# Reshaping a minibinder along the edge of a β-sheet

An arginine projects from an exposed β-strand, flanked in sequence by two isoleucines. It marks the middle of the binding site on the target, a thiamine-binding protein domain-containing protein from Methanomassiliicoccales.

Target sequence: MNVIAEFTIIPVGVGESISPYVAECLKIVRTSGLRHELTATCTIVEGELDEVMRTILECHRKVRSMSPRVVTSIRIDDREGESDAIERKVSSVEEKAR

Starting binder: FKYRDELLREMEAEAAKYGIEIVELLVYEIPEENGGALRIFSTRVTDKNGRTELFIVIVDADDDSDDELRFSFNAALAIFKANAEDFANN

The two are predicted to dock like this:
Amino acid sequence: MNVIAEFTIIPVGVGESISPYVAECLKIVRTSGLRHELTATCTIVEGELDEVMRTILECHRKVRSMSPRVVTSIRIDDREGESDAIERKVSSVEEKAR
Amino acid sequence: FKYRDELLREMEAEAAKYGIEIVELLVYEIPEENGGALRIFSTRVTDKNGRTELFIVIVDADDDSDDELRFSFNAALAIFKANAEDFANN
Repeated sequence: MNVIAEFTIIPVGVGESISPYVAECLKIVRTSGLRHELTATCTIVEGELDEVMRTILECHRKVRSMSPRVVTSIRIDDREGESDAIERKVSSVEEKAR
Repeated sequence: FKYRDELLREMEAEAAKYGIEIVELLVYEIPEENGGALRIFSTRVTDKNGRTELFIVIVDADDDSDDELRFSFNAALAIFKANAEDFANN
């Protein structure tokens, strides 16, 4: 299932420039090979849902290693049929997500 | 339980200001290697025109996670409303 996701990863409590965090995420996104675009407010990625979610989670964990608290927000246009696939793929982000 | 019920009611009330309905809220936890966990909130919303969006928030599973969800959800509602205007014009 091919999706377009907009995401932000916000390190909380750092109080300083976020540029190092954005740079690390861009490296990860570029390495993924996914089509992407960085905007003023978010990063847009396109690809198979599993790959997109895996990439975003990798970014989240990388920033979390550099910051005491991180909030990641993802927006996906939920079309008929896609909503079922997206739900199942989010549930499979971990081998036994509950 | 009570935490989830009250939070969901607050989110529904805020969404209603924009004419947006929360269709489903699912919460998952993923154990992390260091003994902590990530909490993933998956919220599906729809507007009166049938436009649907899936909003996902990933945070540490701790006491502050509901504030993070609330803040992120309120921002997503504003964006969803703005995009609905563009959608309706097309």

That arginine is Arg75. The binder's third strand lies alongside it, making backbone hydrogen bonds to target Thr72, Ile74, Ile76 and Asp78. Every structure and every verdict on binding here comes from computation, not measurement.

## 1. Y28R/I30E/T52S

Y28R/I30E/T52S leaves predicted affinity about the same. On the binder's first strand, Arg28 rests against target Val90 as tyrosine did, and Glu30 gains a salt bridge to target Arg61. Binder Ser52 adds a hydrogen bond to target Asp78. These extra polar contacts bring no net benefit, so the starting binder remains the working design.

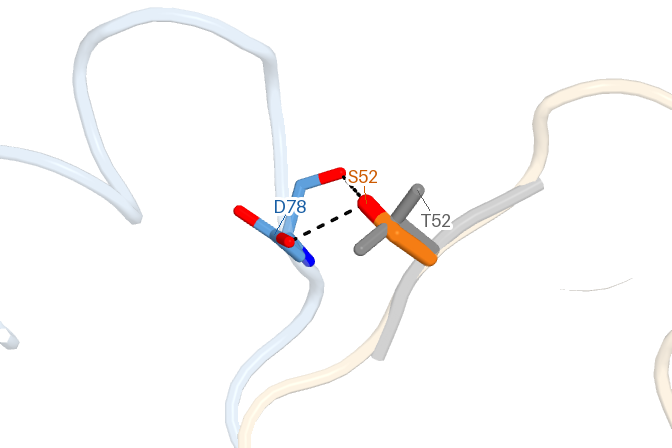
T52S beside target Asp78, with the old side chain gray, the new one orange and target residues blue. Here and below, any dashes link polar atoms that lie close in one sampled model; the text goes by what most predictions agree on, which may be fewer bonds.

## 2. Y28F/E53A

With Y28F/E53A, predicted affinity holds steady. Binder position 28 loses its contact with target Val90, and alanine at third-strand position 53 gives up the salt bridge to target Arg75. Neither contact appears essential here, but the mutant is not kept.

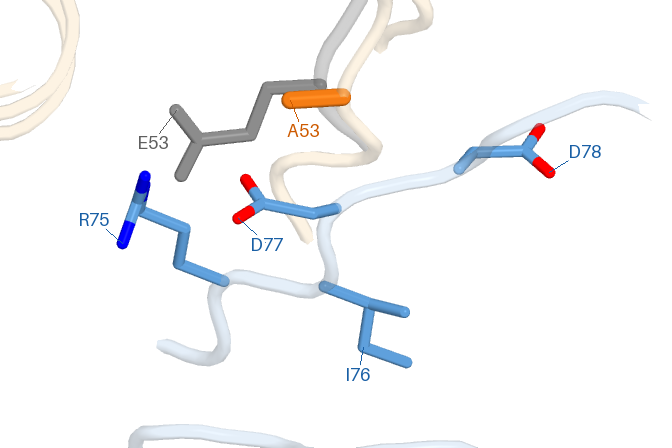
E53A with target Arg75, Ile76, Asp77 and Asp78.

## 3. L54I/I56T

Predicted affinity decreases sharply with L54I/I56T. In the working design, third-strand Leu54 lies against target Ile76 and Ile86, and binder Ile56 against target Met53 and Ile74. The mutant cannot be placed reliably on the target. Altered branching and a new hydroxyl may suit this hydrophobic surface poorly.

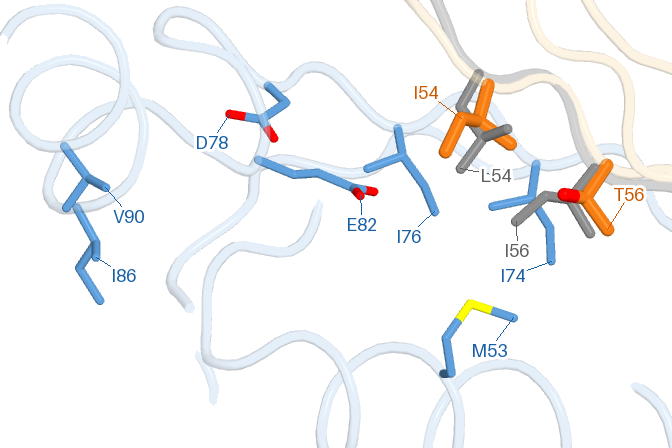
L54I and I56T among target residues including Met53, Ile74, Ile76 and Ile86.

## 4. E29D/N83Q

E29D/N83Q brings a large increase in predicted affinity. On the binder's second helix, Asn83 only grazes target Arg75. Glutamine, one methylene longer, settles against it and hydrogen-bonds to target Ser73 and the Ile74 backbone. Elsewhere, binder Asp60 and Asp62 gain polar contacts with target His60 and Arg64, respectively.

Binder Asp29 has no lasting partner, making Gln83 the likelier contributor, although neither change is tested alone. Both enter the working design.

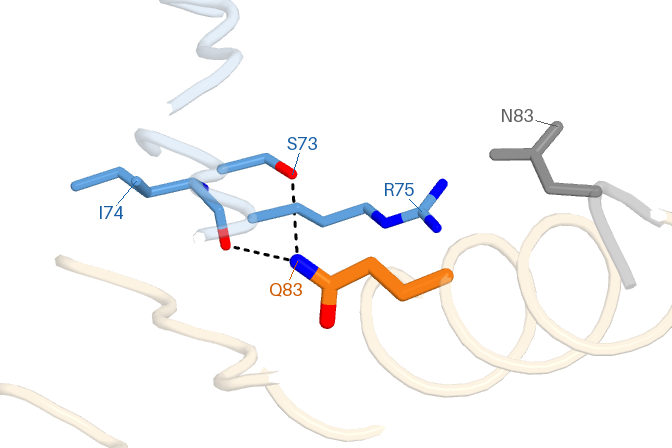
N83Q near target Ser73, Ile74 and Arg75, with the old binder laid onto the new pose.

## 5. E24S/E68S

E24S/E68S has little effect on predicted affinity and is set aside. Binder position 24 goes from no stable contact to brushing target Glu87. On the second helix, Ser68 drops glutamate's salt bridge to target Arg69, suggesting that this pairing is dispensable.

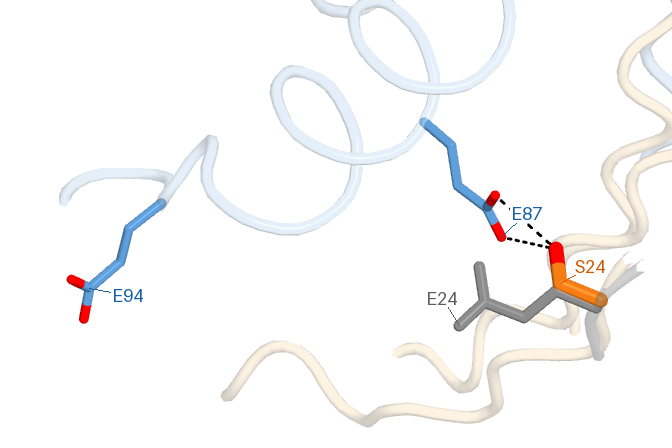
E24S with target Glu87 and Glu94.

## 6. Y28L/Q83M

After Y28L/Q83M, predicted affinity is essentially unchanged. Neither side chain at binder position 28 engages the target. Binder Met83 still leans on target Arg75 but lacks glutamine's hydrogen bonds, so reach may matter more than polarity here. The working design keeps Tyr28 and Gln83.

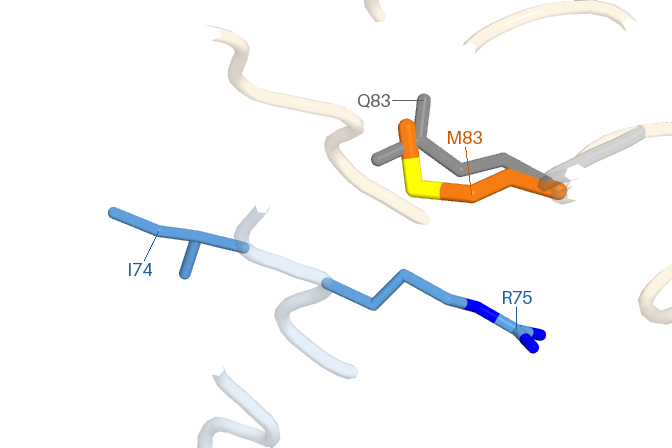
Q83M beside target Ile74 and Arg75, with the old binder superimposed on the new pose.

## 7. L26E/I40F/E53A

The L26E/I40F/E53A mutant shows decreased predicted affinity. Two previously idle binder positions meet the target: Phe40 touches its Leu57 and Glu94, while Glu26 hydrogen-bonds to its Ser91 but sits near acidic Glu87. Binder Ala53 loses the bridge to target Arg75. The binder also shifts, breaking the links gained by its Asp60 and Asp62. Repulsion or this movement could be responsible.

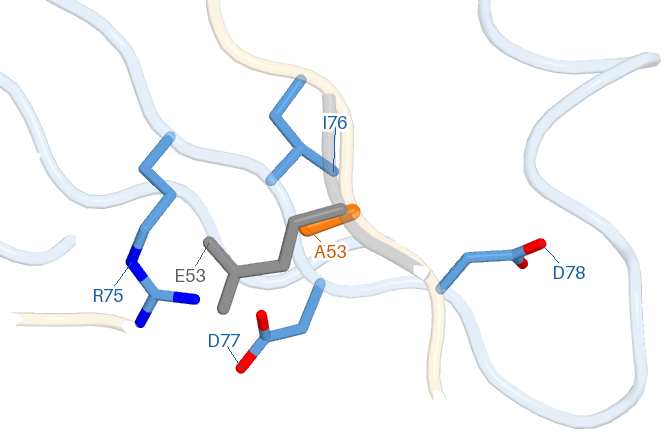
E53A alongside target Arg75 through Asp78.

## 8. E24S/Y28F/E53A

Predicted affinity decreases with E24S/Y28F/E53A. Binder Ser24 gains a hydrogen bond to target Glu87, and binder Phe28 meets target Val90 and Ser91. However, the binder loses its position 53 salt bridge and shifts, again at the expense of its Asp60 and Asp62 links. Each change appeared earlier in a neutral mutant, so context seems to matter.

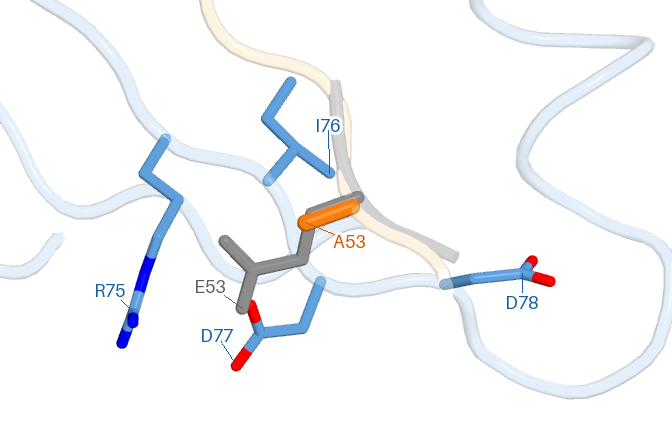
E53A and target Arg75, Ile76, Asp77 and Asp78.

## 9. E32S/D60E

E32S/D60E keeps predicted affinity level and is not adopted. First-strand Ser32 forfeits the salt bridge to target Arg61. Third-strand Glu60 loses a hydrogen bond to the target's Val70 backbone but still engages its His60 and Arg64, so either acid seems to serve.

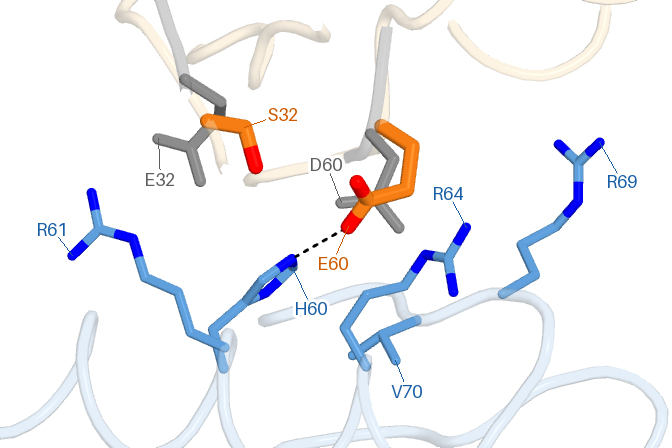
D60E and E32S with target residues including His60, Arg61 and Arg64.

## 10. E53A/D67E/E68S

Predicted affinity increases with E53A/D67E/E68S. On the binder's second helix, Glu67 reaches target Arg69, which the shorter aspartate did not, replacing the salt bridge lost at position 68. Binder Ala53 surrenders its bridge to target Arg75 but removes a negative charge near target Asp77, and binder Phe87 now lies against that arginine.

E53A and E68S have not helped in other combinations, which points to Glu67 or a joint effect. All three changes join the working design.

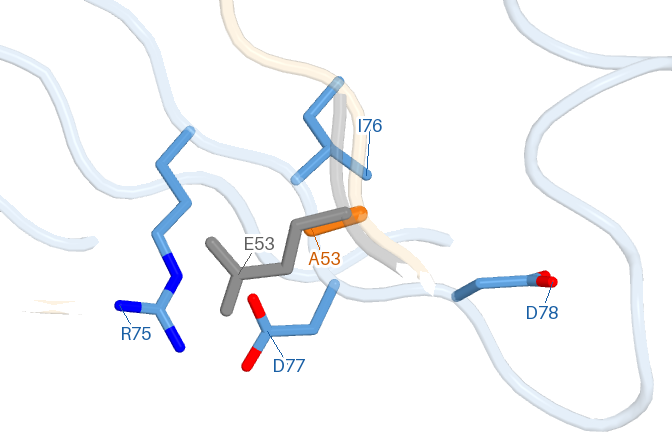
E53A next to the target stretch from Arg75 to Asp78.

## 11. V59Y/D62A/E67Y

V59Y/D62A/E67Y causes a steep decrease in predicted affinity. Binder Ala62 and Tyr67 abandon the salt bridges to target Arg64 and Arg69. On the third strand, bulky Tyr59 fails to reproduce valine's fit against target Val71, and the binder moves. Both charge and shape plausibly contribute.

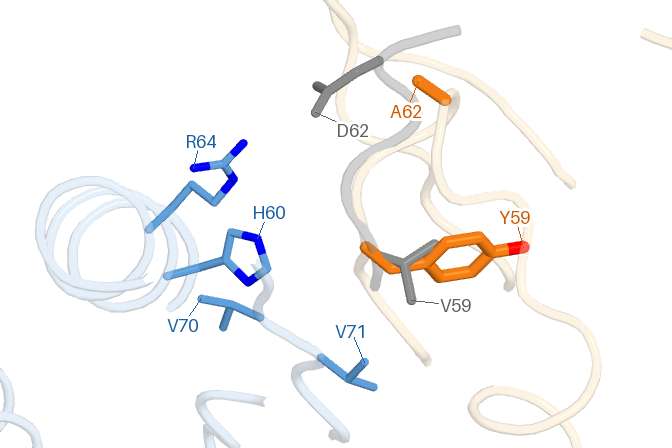
V59Y and D62A with target His60, Arg64, Val70 and Val71.

## 12. D29E/F55L/A75L

For D29E/F55L/A75L, predicted affinity stays about where it was, and the working design stands. Binder Leu55 and Leu75 preserve contacts with target Arg75 and Val71, respectively, while binder position 29 remains unengaged. The salt bridges from binder Asp62 and Glu67 disappear, suggesting that their loss alone does not explain the previous mutant.

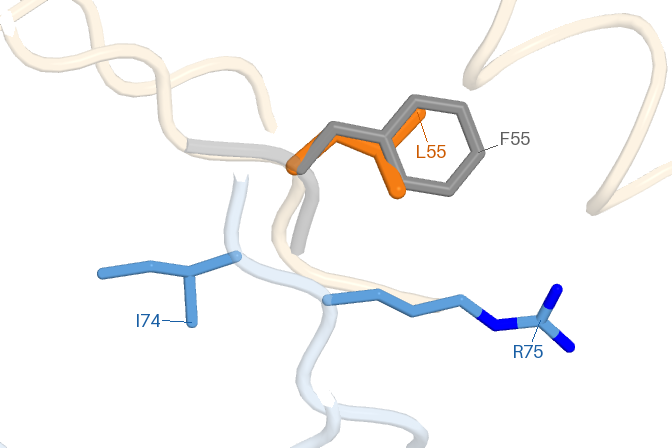
F55L beside target Ile74 and Arg75.

## 13. I56L/I58V

I56L/I58V makes no appreciable difference to predicted affinity and is not retained. Both third-strand residues keep their backbone hydrogen bonds. Leu56 nestles against target Met53 and Ile74, and Val58 against target Leu57 and His60. This surface apparently accepts some variation among aliphatic side chains.

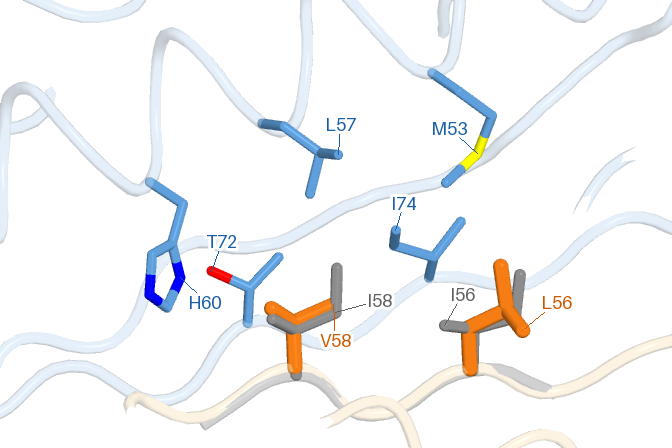
I56L and I58V with target Met53, Leu57, His60, Thr72 and Ile74.

## 14. Y28R/R44I/R51L

With Y28R/R44I/R51L, predicted affinity decreases. Second-strand Ile44 trades arginine's salt bridge to target Asp84 for simple packing against target Glu87. Binder Arg28 hydrogen-bonds to target Ser91, and binder Leu51 removes a positive charge near target Arg75. Since those two look benign, losing Arg44 beside an acidic helix is the likeliest cause.

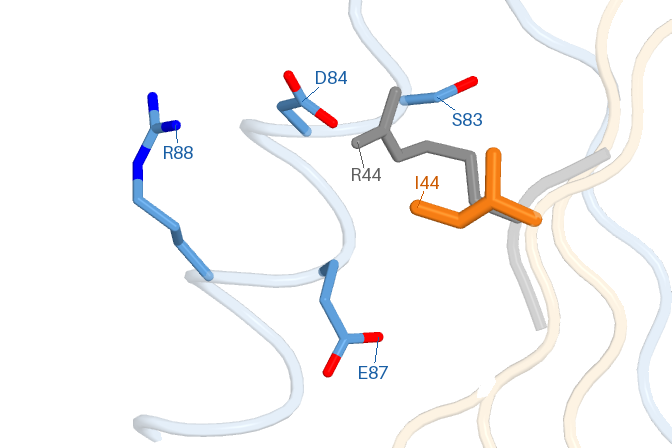
R44I with target Ser83, Asp84, Glu87 and Arg88.

## 15. L26Q/F87D

L26Q/F87D decreases predicted affinity greatly. Binder Leu26 had rested on target Glu87, and binder Phe87 on target Arg75; the glutamine scarcely reaches its partner and the aspartate has none. Charged residues have hydrocarbon stems, and covering them may be worth more here than offering a polar group.

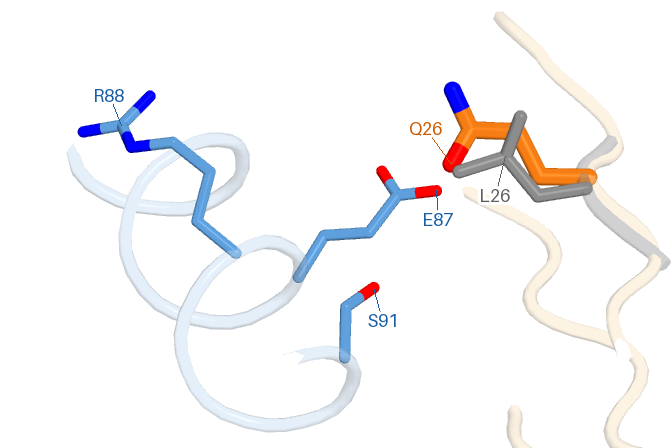
L26Q near target Glu87, Arg88 and Ser91.

## 16. E32L/L38G/D86E

E32L/L38G/D86E produces a large decrease in predicted affinity. Binder Leu32 touches target Arg61 without pairing charges, and binder Glu86 loses the bridge to target Arg75 while staying near acidic target Glu6. The binder also shifts. Its Leu38 made only glancing contacts, but glycine there may loosen the second strand.

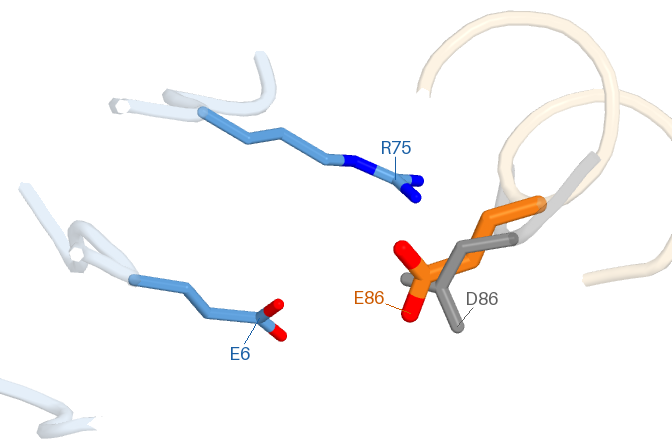
D86E with target Glu6 and Arg75.

## 17. E32D/E67R

Under E32D/E67R, predicted affinity decreases steeply. Binder Asp32 no longer reaches target Arg61, and binder Arg67 loses the pairing with target Arg69. Each bridge has vanished before without net cost, so the added positive charge near this basic patch is a plausible culprit.

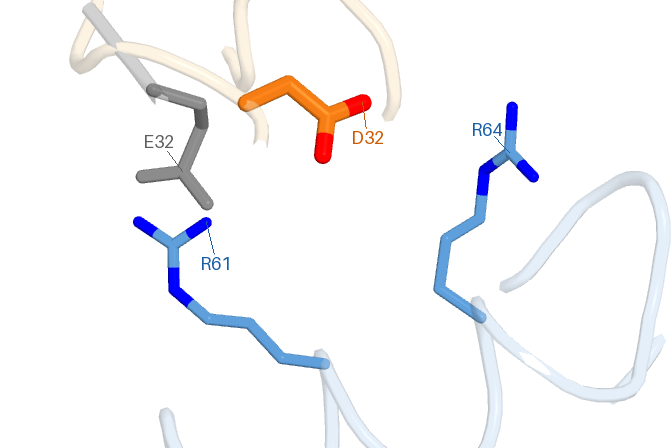
E32D near target Arg61 and Arg64.

## 18. I56H/D60E/D86E

I56H/D60E/D86E decreases predicted affinity. Binder His56 keeps the strand pairing but sets a polar ring against target Met53 and Ile74, while binder Glu86 again loses target Arg75. Either could be costly. Binder Glu60, tolerated earlier, retains its contacts.

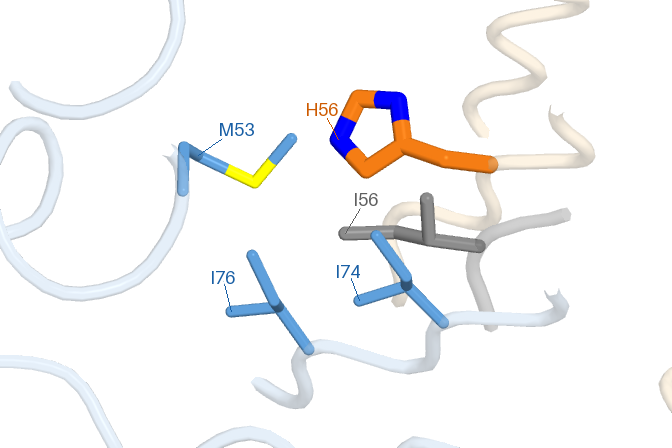
I56H among target Met53, Ile74 and Ile76.

## What this target wants

The best design is mutant 10, which carries E29D/E53A/D67E/E68S/N83Q and has far higher predicted affinity than the start.

Final binder: FKYRDELLREMEAEAAKYGIEIVELLVYDIPEENGGALRIFSTRVTDKNGRTALFIVIVDADDDSDESLRFSFNAALAIFKAQAEDFANN

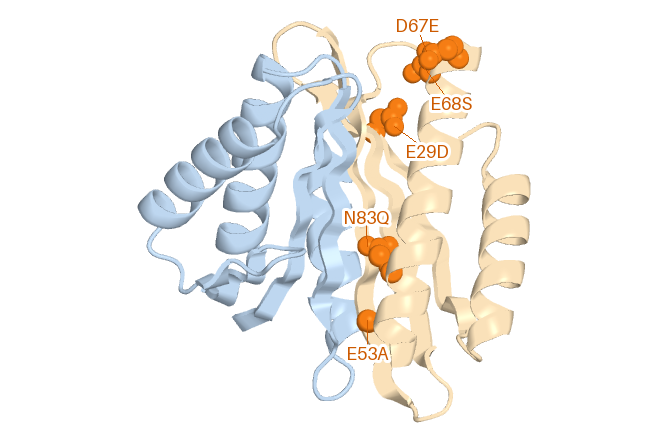
The final complex, with the target pale blue, the binder pale orange and side chains that differ from the start as orange spheres.

The predictions favor a binder strand paired with the target's from Thr72 to Asp78, with aliphatic side chains at binder positions 54, 56, 58 and 59. Around target Arg75, they favor a helix offering glutamine or methionine at 83, aspartate at 86 and phenylalanine at 87. At one end, binder acids at 60, 62 and 67 complement target Arg64 and Arg69. At the other, binder Arg44 and Leu26 meet target Asp84 and Glu87.

Although the changes were only tried in combination, the predictions argue against polar residues at binder position 56, a bulky ring at 59, glycine at 38, positive charge at 67, and polar replacements for Leu26 or Phe87.